The target is the ribosomal silencing factor RsfS from an Acidobacteriota bacterium. Its binding site spans a face of β-strands, with loops and a helical stretch alongside.

Target sequence: MKMDTLKLALKSADDKKAHDCVALDISGIASFASRFLIVTGDSSRQNQAIADEIEKTLAGAGVRPEHVEGYRNAEWILLDYGDLVVHIFSRTARTYYDLERLWRDGRRLDVERLLADPAPGAAGQGARTAGGSGRKSAPGQG

The starting design, a 65-residue minibinder: MSKLEKLMEEAEKILSNMGSESAAEPLRYLLENLVDYAKEEDLDPEQEKQIERQIEYIKAILKKQ

Modelled complex:
């Protein structure tokens, strides 16, 4: 359940061409959340598109943000989903604030594995970026 | 007064003086949540050090502006 939210958010960011994606498990340190997802876009407009896609995808799974900060300026957008907080940065803001340093005692999750095994969308069809190229053409299993 | 309590008082003064600046909004939100977490939880010494580092760093960024 909680990992599904992270996987969906990450997939949405990847679909919108976010880069330098980092997922941190901070449940073992003192903090108000269990996980951070930190991604970078190349422009304010792309950052807003990343945030919009995340909100759309999670809404389809019945998950709404508790709070959103920084959307208008979009140098740093924060989406608070409670246990998960998503940070969408411009390149400049990513370097300046360096959130990974603040929470360096957290455990980095394997983003590549999370993207390779996306959470099943309850209502949406999530992007199947690997489905057409990396999957066998086997028919269903019956 | 403990080091953490002093840091939280300083953070609250910073928060009360911050305007609605676009670039600072997420940082303000993070700082508010860290302070609230520290007030509401019984922290052991290691947890206190973790929160202190987070607040100190955010405070330092805000003072550079």
């Amino acid at each position: 359940m909680k990992m599904d939210t992270l996987k969906l958010a990450l997939k949405s960011a990847d679909d919108k061409k976010a880069h330098d994606c980092v997922a941190l498990d901070i449940s073992g340190i003192a903090s108000f959340a269990s996980r951070f997802l930190i991604v970078t876009g190349d422009s304010s407009r792309q950052n807003q598109a990343i945030a919009d896609e995340i909100e759309k995808t999670l809404a389809g799974a019945g998950v709404r943000p508790e709070h959103v900060e920084g959307y208008r300026n979009a140098e740093w957008i924060l989406l608070d989903y409670g246990d998960l907080v998503v940070h969408i940065f411009s390149r400049t803001a990513r370097t300046y604030y360096d959130l990974e340093r603040l929470w360096r005692d957290g455990r980095r999750l394997d983003v590549e594995r999370l993207l390779a095994d996306p959470a099943p969308g309850a209502a949406g069809q999530g992007a199947r970026t690997a489905g057409g190229s990396g999957r066998k053409s086997a028919p269903g299993q019956g | 007064m403990s080091k953490l309590e002093k840091l939280m008082e300083e953070a609250e003064k910073i928060l009360s003086n911050m305007g609605s600046e676009s670039a600072a909004e997420p940082l303000r939100y993070l700082l508010e949540n860290l302070v609230d977490y520290a007030k509401e939880e019984d922290l052991d010494p290691e947890q206190e050090k973790q929160i202190e580092r987070q607040i100190e760093y955010i405070k330092a960024i805000l003072k550079k502006q």

The binder's second helix lies across target F32, W76 and L78, while its third runs from target A30 towards L102 and Y97. All structures and binding changes here are computed, and none has been checked by experiment. Each variant is made from the incumbent, the best design so far, and judged against it.

Would the P26→V variant outcompete the starting design for the target?

Result: No, it is predicted to lose. Early in the second helix, valine touches target E69, W76 and L78, just as proline does. Nearby, however, binder A23 loses its backbone hydrogen bond to target Y97, and binder L27 loses contact with that tyrosine. Proline's rigid ring may help position this end of the helix.

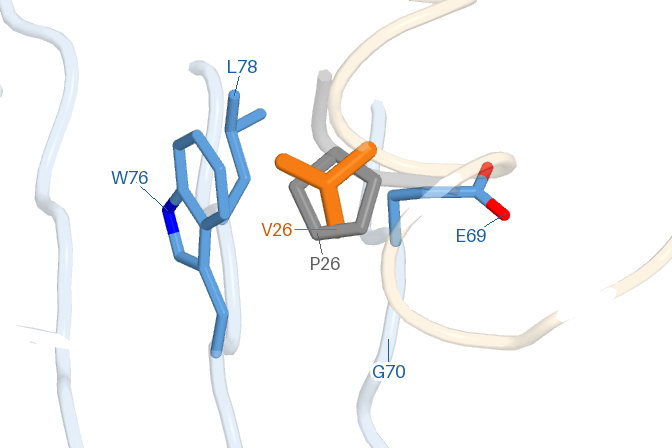
P26→V beside target E69, W76 and L78, with the old side chain gray, the new one orange and target residues blue. Only one of the repeated predictions is pictured each time, with dashes for its possible hydrogen bonds; the text follows the consensus of the predictions, so the two can differ.

How would you characterise the impact of L34→F on the bound state?

Result: Its predicted stability is about the same. Leucine, in the second helix, touches target F32, and the larger phenylalanine also reaches S31 and W103. There seems to be room for a ring but little reward for it, so leucine stays.

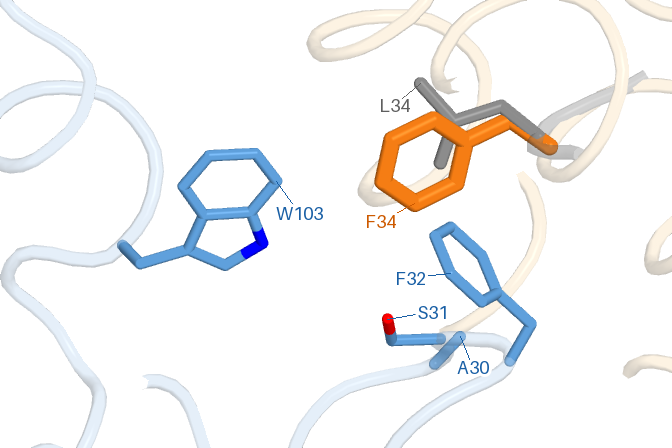
L34→F beside target S31, F32 and W103.

If we swap in Y29→M and Q65→H, does the binder hold on any differently?

Result: Yes, its modelled hold weakens. Methionine keeps the tyrosine's contacts with target H67, E69 and L78, but has no hydroxyl to hydrogen-bond with D80. At the binder's tail, histidine gives up a glancing contact with target Y96 and Y97. The lost bond is a plausible cause, though neither replacement is tested alone.

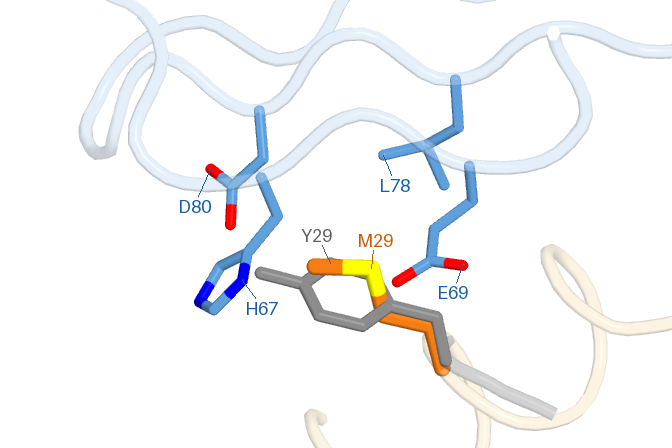
Y29→M beside target H67, E69, L78 and D80.

Do Y37→H and Y57→I reduce the binder's affinity?

Result: Yes, predicted affinity falls. Histidine hydrogen-bonds to target S31 but leaves A30 and F32, which binder Y37 also covers. In the third helix, isoleucine keeps target L102 while losing R101 and the hydrogen bond to the Y97 backbone. Either smaller side chain could be responsible.

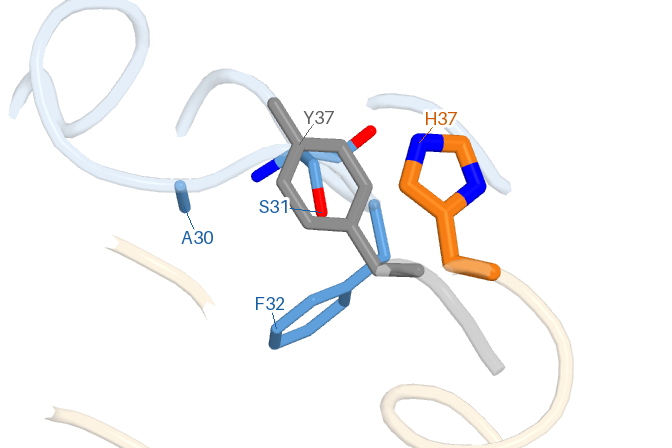
Y37→H beside target A30, S31 and F32.

Can you tell me whether Y37→L with I51→F binds more tightly or more loosely than the incumbent?

Result: Neither; it is expected to bind about as well, and is not kept. Leucine retains only target S31, and phenylalanine loses the isoleucine's contact with target A30. Meanwhile binder L34 reaches target W103, which may offset those losses.

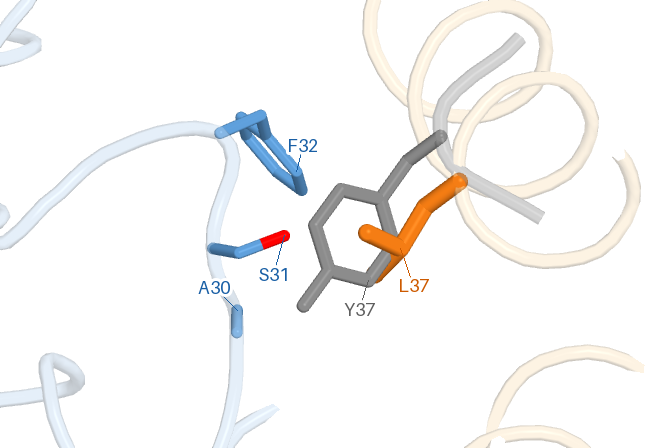
Y37→L beside target A30, S31 and F32.

Would L34→P outcompete the incumbent?

Result: No, it is predicted to lose heavily. Leucine rests against target F32, whereas the proline variant cannot be placed reliably on the target. Proline lacks the backbone NH that a helix needs, so this far into the second helix it probably distorts the binding surface.

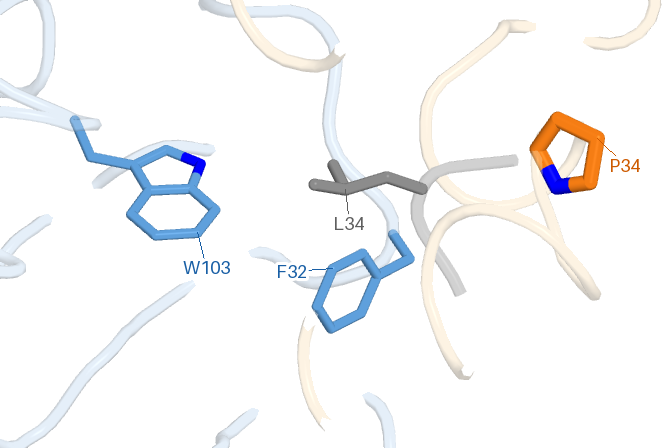
L34→P laid onto the incumbent's pose, near target F32 and W103.

What do P26→A and Y57→R do to the bound state?

Result: They greatly destabilise it in the prediction. No trustworthy bound arrangement emerges, so we can reason only from the old contacts: binder P26 against target E69, W76 and L78, and binder Y57 against target Y97, R101 and L102. Disturbing both helices at once may be too much.

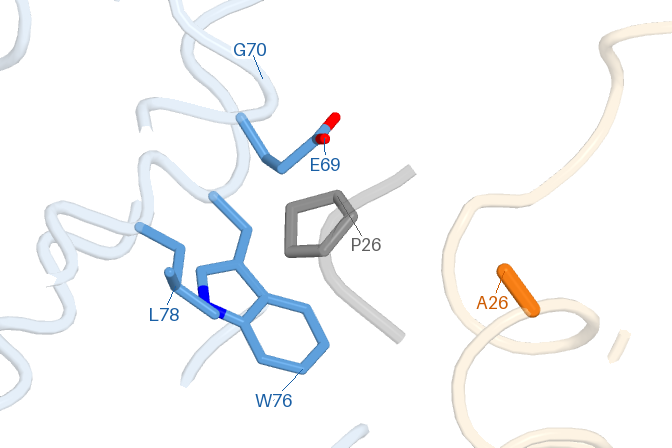
P26→A laid onto the incumbent's pose, near target E69, W76 and L78.

With K49→A swapped in, does the binder's hold change?

Result: Yes, it is predicted to hold on better, and this becomes the incumbent. Neither lysine nor alanine makes lasting contact with the target, although binder Q54 gains a hydrogen bond to target S31. Alanine favours helices and may steady the third one, but its own contacts explain nothing.

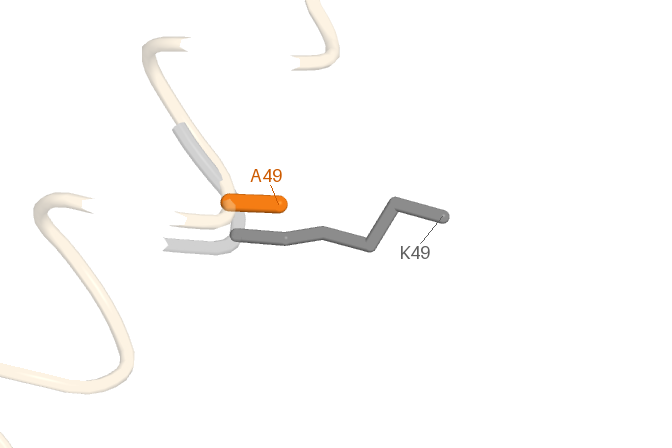
K49→A, with no target residue near enough to draw.

Do Y57→V and I61→V lower affinity for the target?

Result: Yes, computed affinity drops sharply. Binder V57 still touches target L102 but loses the hydrogen bond to the Y97 backbone. Binder V61 keeps target Y97 and loses Y96. Valines may be too short here, and their branching suits a helix poorly.

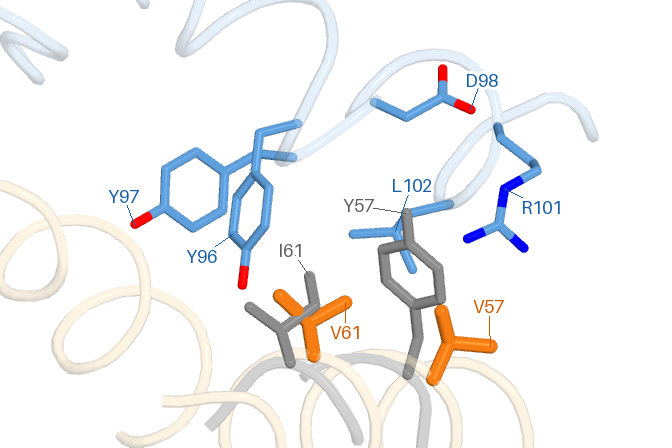
Y57→V and I61→V beside target Y96, Y97 and L102.

Does Q47→I bind more tightly or more loosely than the incumbent?

Result: More loosely, by prediction. Isoleucine, in the third helix, adds target I29 to the glutamine's contact with A30. Yet binder Y37 leaves target F32, and binder Q54 loses its bond to target S31. The local gain seems to cost the neighbours their fit.

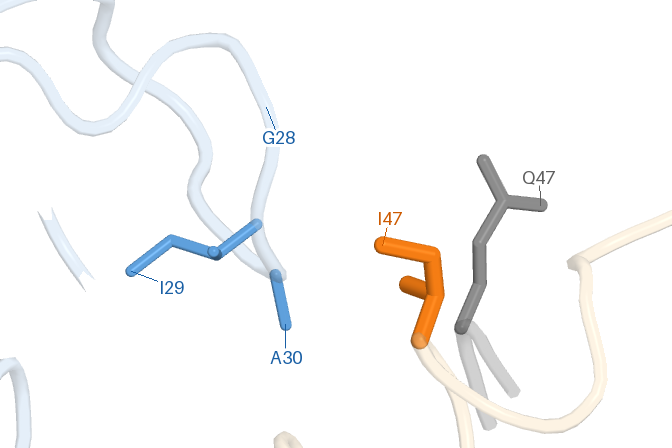
Q47→I beside target G28, I29 and A30.

Would a variant with Q50→M and I51→R beat the incumbent to the target?

Result: No, it is expected to lose by a wide margin. Methionine keeps target I29 but cannot reproduce the glutamine's hydrogen bond to the A30 backbone. Arginine bonds to that backbone in place of the isoleucine's packing, while binder Q54 loses its bonds to target A30 and S31. This rearranged polar network apparently suits the loop less well.

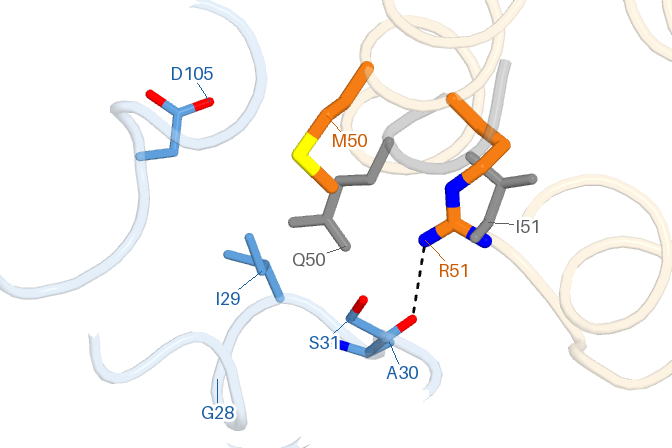
Q50→M and I51→R beside target I29, A30 and S31.

How do N33→K and Q50→E affect the bound state?

Result: Its modelled stability is essentially unaltered, and the incumbent stays. Lysine keeps the asparagine's contact with target F32 and adds a salt bridge to D80. Glutamate loses the bond to target A30 and sits near the similarly negative D105. A gain and a loss may be cancelling.

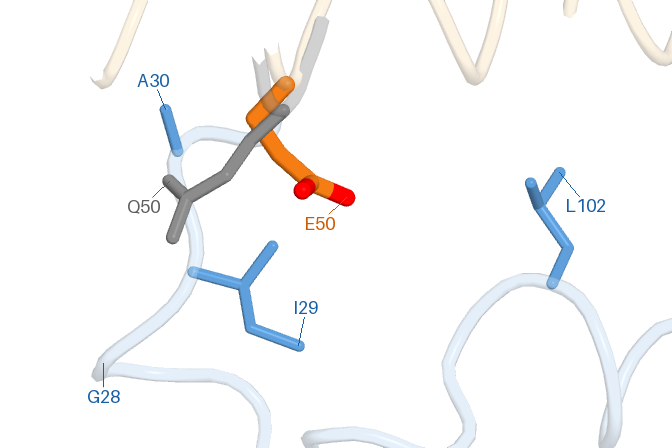
Q50→E beside target I29, A30 and L102.

If we swap in L34→F and Y37→I, is the grip any different?

Result: Yes, the predicted grip weakens. Phenylalanine touches target F32 as leucine does, but isoleucine loses the tyrosine's reach to target A30. Binder Q54 also loses its bonds to that loop. Since L34→F alone is neutral in the starting design, suspicion falls on Y37→I or the combination.

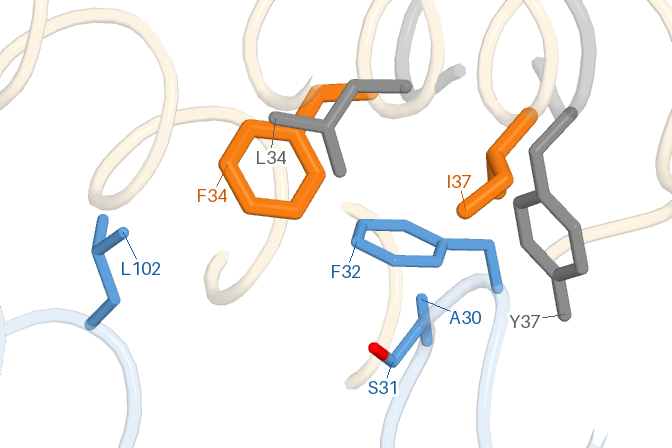
L34→F and Y37→I beside target A30, S31 and F32.

Do D42→E and Y57→E reduce affinity?

Result: No, predicted affinity rises, and both are carried forward. Binder position 42, in a loop, has no stable target contact either way. Binder E57 trades the tyrosine's bond to the target Y97 backbone for salt bridges with R101 and R104, while still touching L102. Charge pairing is an attractive explanation, though the replacements are not separated.

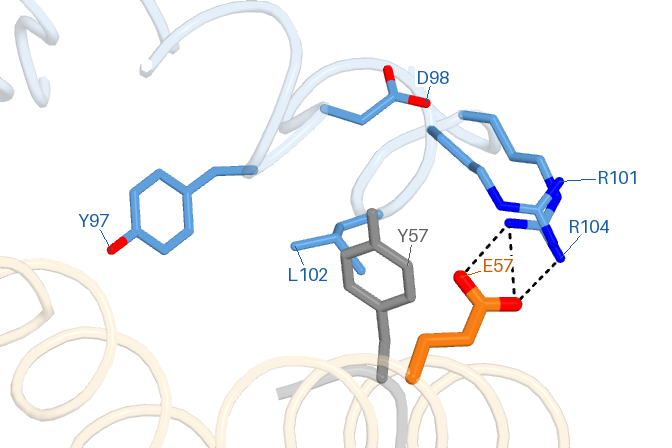
Y57→E beside target Y97, R101, L102 and R104.

Would you expect E21→D with A23→P to bind more tightly or more loosely?

Result: More tightly, by prediction, making this the incumbent. Both sit in the loop before the second helix. Neither acid at position 21 engages the target, and proline only brushes target W76 and Y97, where alanine brushes Y97. Such faint contacts explain little; perhaps the loop is better held in its bound shape.

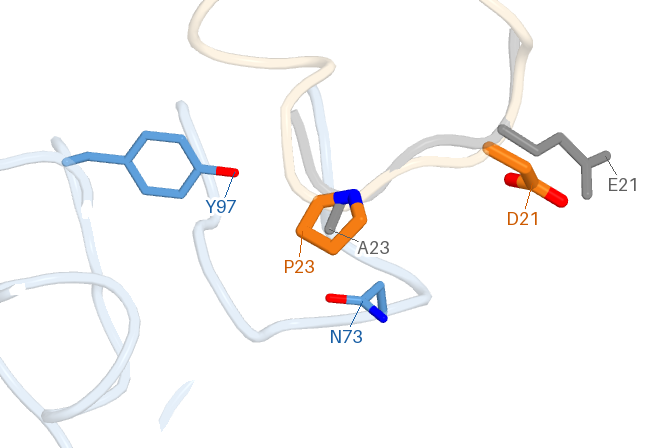
E21→D and A23→P near target N73 and Y97.

Would Q50→E on its own outcompete the incumbent?

Result: No, it is predicted to lose. Glutamate keeps target I29 but cannot donate the glutamine's hydrogen bond to the A30 backbone, and it brings negative charge near D105. Both effects probably hurt, which suggests that N33→K compensates in the earlier pairing.

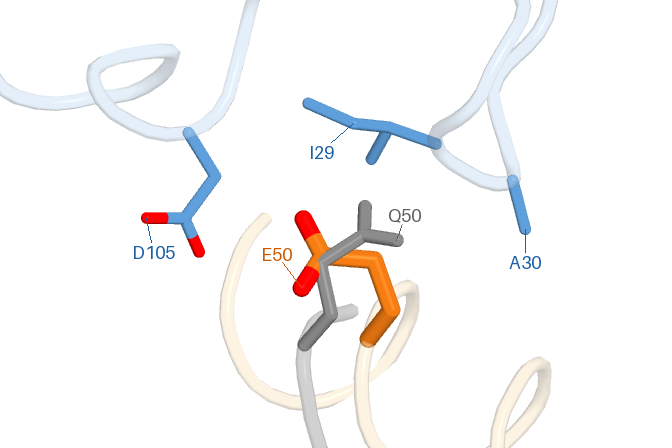
Q50→E beside target I29, A30 and D105.

What is the impact of Q50→E with I61→Q on the bound state?

Result: The modelled complex is destabilised. Glutamate again leaves target A30 and lies near D105. Binder Q61 gains a hydrogen bond to the target Y97 backbone but loses the isoleucine's contact with L102. Q50→E could account for the decline, and the new bond does not rescue it.

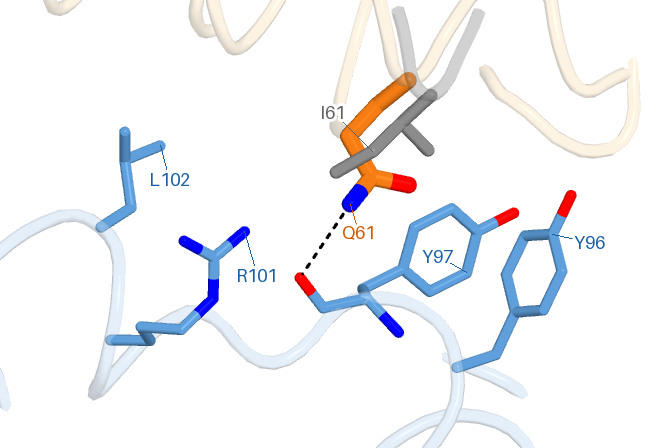
I61→Q beside target Y96, Y97 and L102.

Does swapping in L30→A and L43→R change the binder's hold?

Result: Yes, its computed hold is far weaker. Binder L30 nestles among target F32, W76, L78, H87 and W103, whereas alanine merely grazes F32. In the binder's loop, arginine forfeits only a light touch on target A30. Emptying the hydrophobic pocket is the likelier cause, though it is not tested alone.

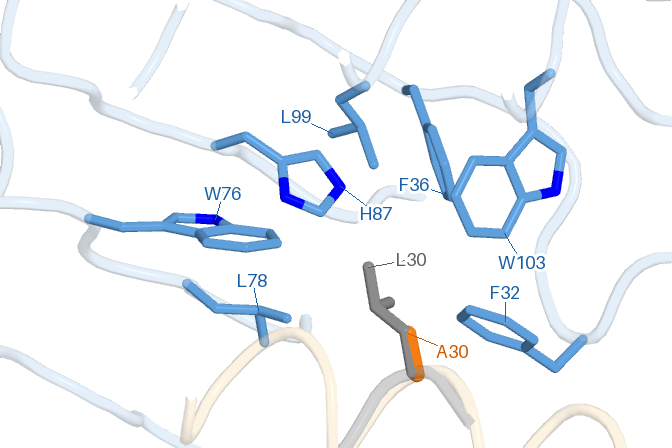
L30→A among target F32, W76, L78, H87 and W103.

Do E25→K and Y29→K lower affinity?

Result: Yes, affinity is predicted to decrease. Binder K25 turns a like-charge encounter with target E69 into a salt bridge. Binder K29, however, touches target H67 and E69 while losing the tyrosine's contact with L78 and hydrogen bond to D80. The new charge pair seems insufficient to replace the ring and its hydroxyl.

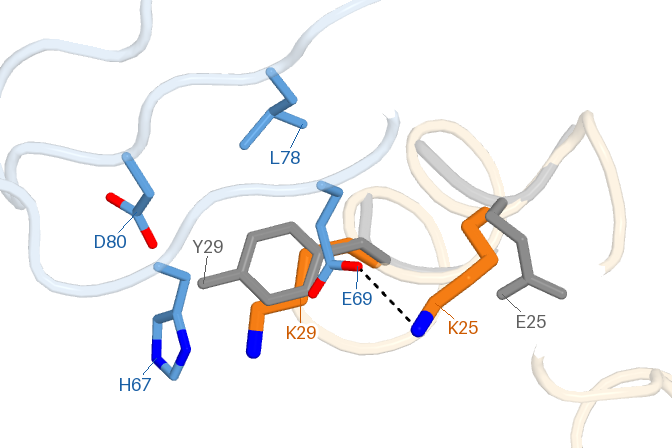
E25→K and Y29→K beside target H67, E69, L78 and D80.

The best design overall carries E21→D, A23→P, D42→E, K49→A and Y57→E. It has a confidently modelled interface and is predicted to bind far better than the start.

Its sequence: MSKLEKLMEEAEKILSNMGSDSPAEPLRYLLENLVDYAKEEELDPEQEAQIERQIEEIKAILKKQ

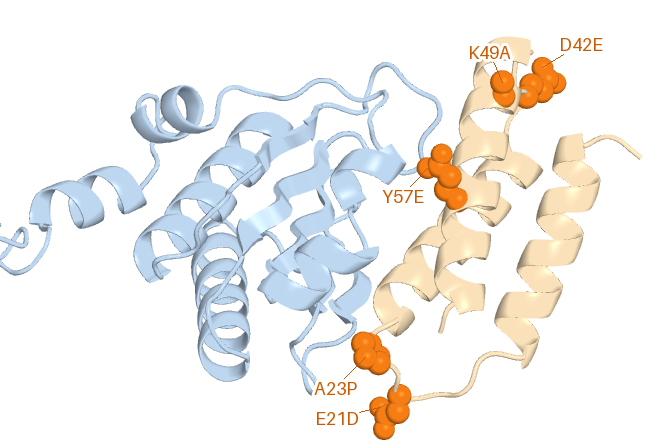
The final complex, with the target pale blue, the binder pale orange and side chains changed from the start as orange spheres.

So what does this target want from a binder? In the second helix, the predictions favour a substantial hydrophobic side chain, L30, in the pocket around target W76 and L78. They favour proline at binder position 26, a tyrosine at 29 that bonds to target D80, and leucine or phenylalanine at 34 against target F32. Binder Y37 covers the neighbouring target loop, though one combination does about as well without it.

In the third helix, they favour glutamines at 47 and 50 beside target A30, and alanine at the noncontacting position 49. On the less certain evidence of paired replacements, they also favour glutamate at 57 facing target R101 and R104, isoleucine at 61 against target Y97 and L102, and D21, P23 and E42 in the binder's loops.

They disfavour proline at binder position 34, an uncompensated negative charge at 50, valines at 57 and 61 together, and variants that shrink L30 or remove Y29. An added contact or salt bridge is no guarantee of better predicted binding when existing packing and hydrogen bonds are lost along the way.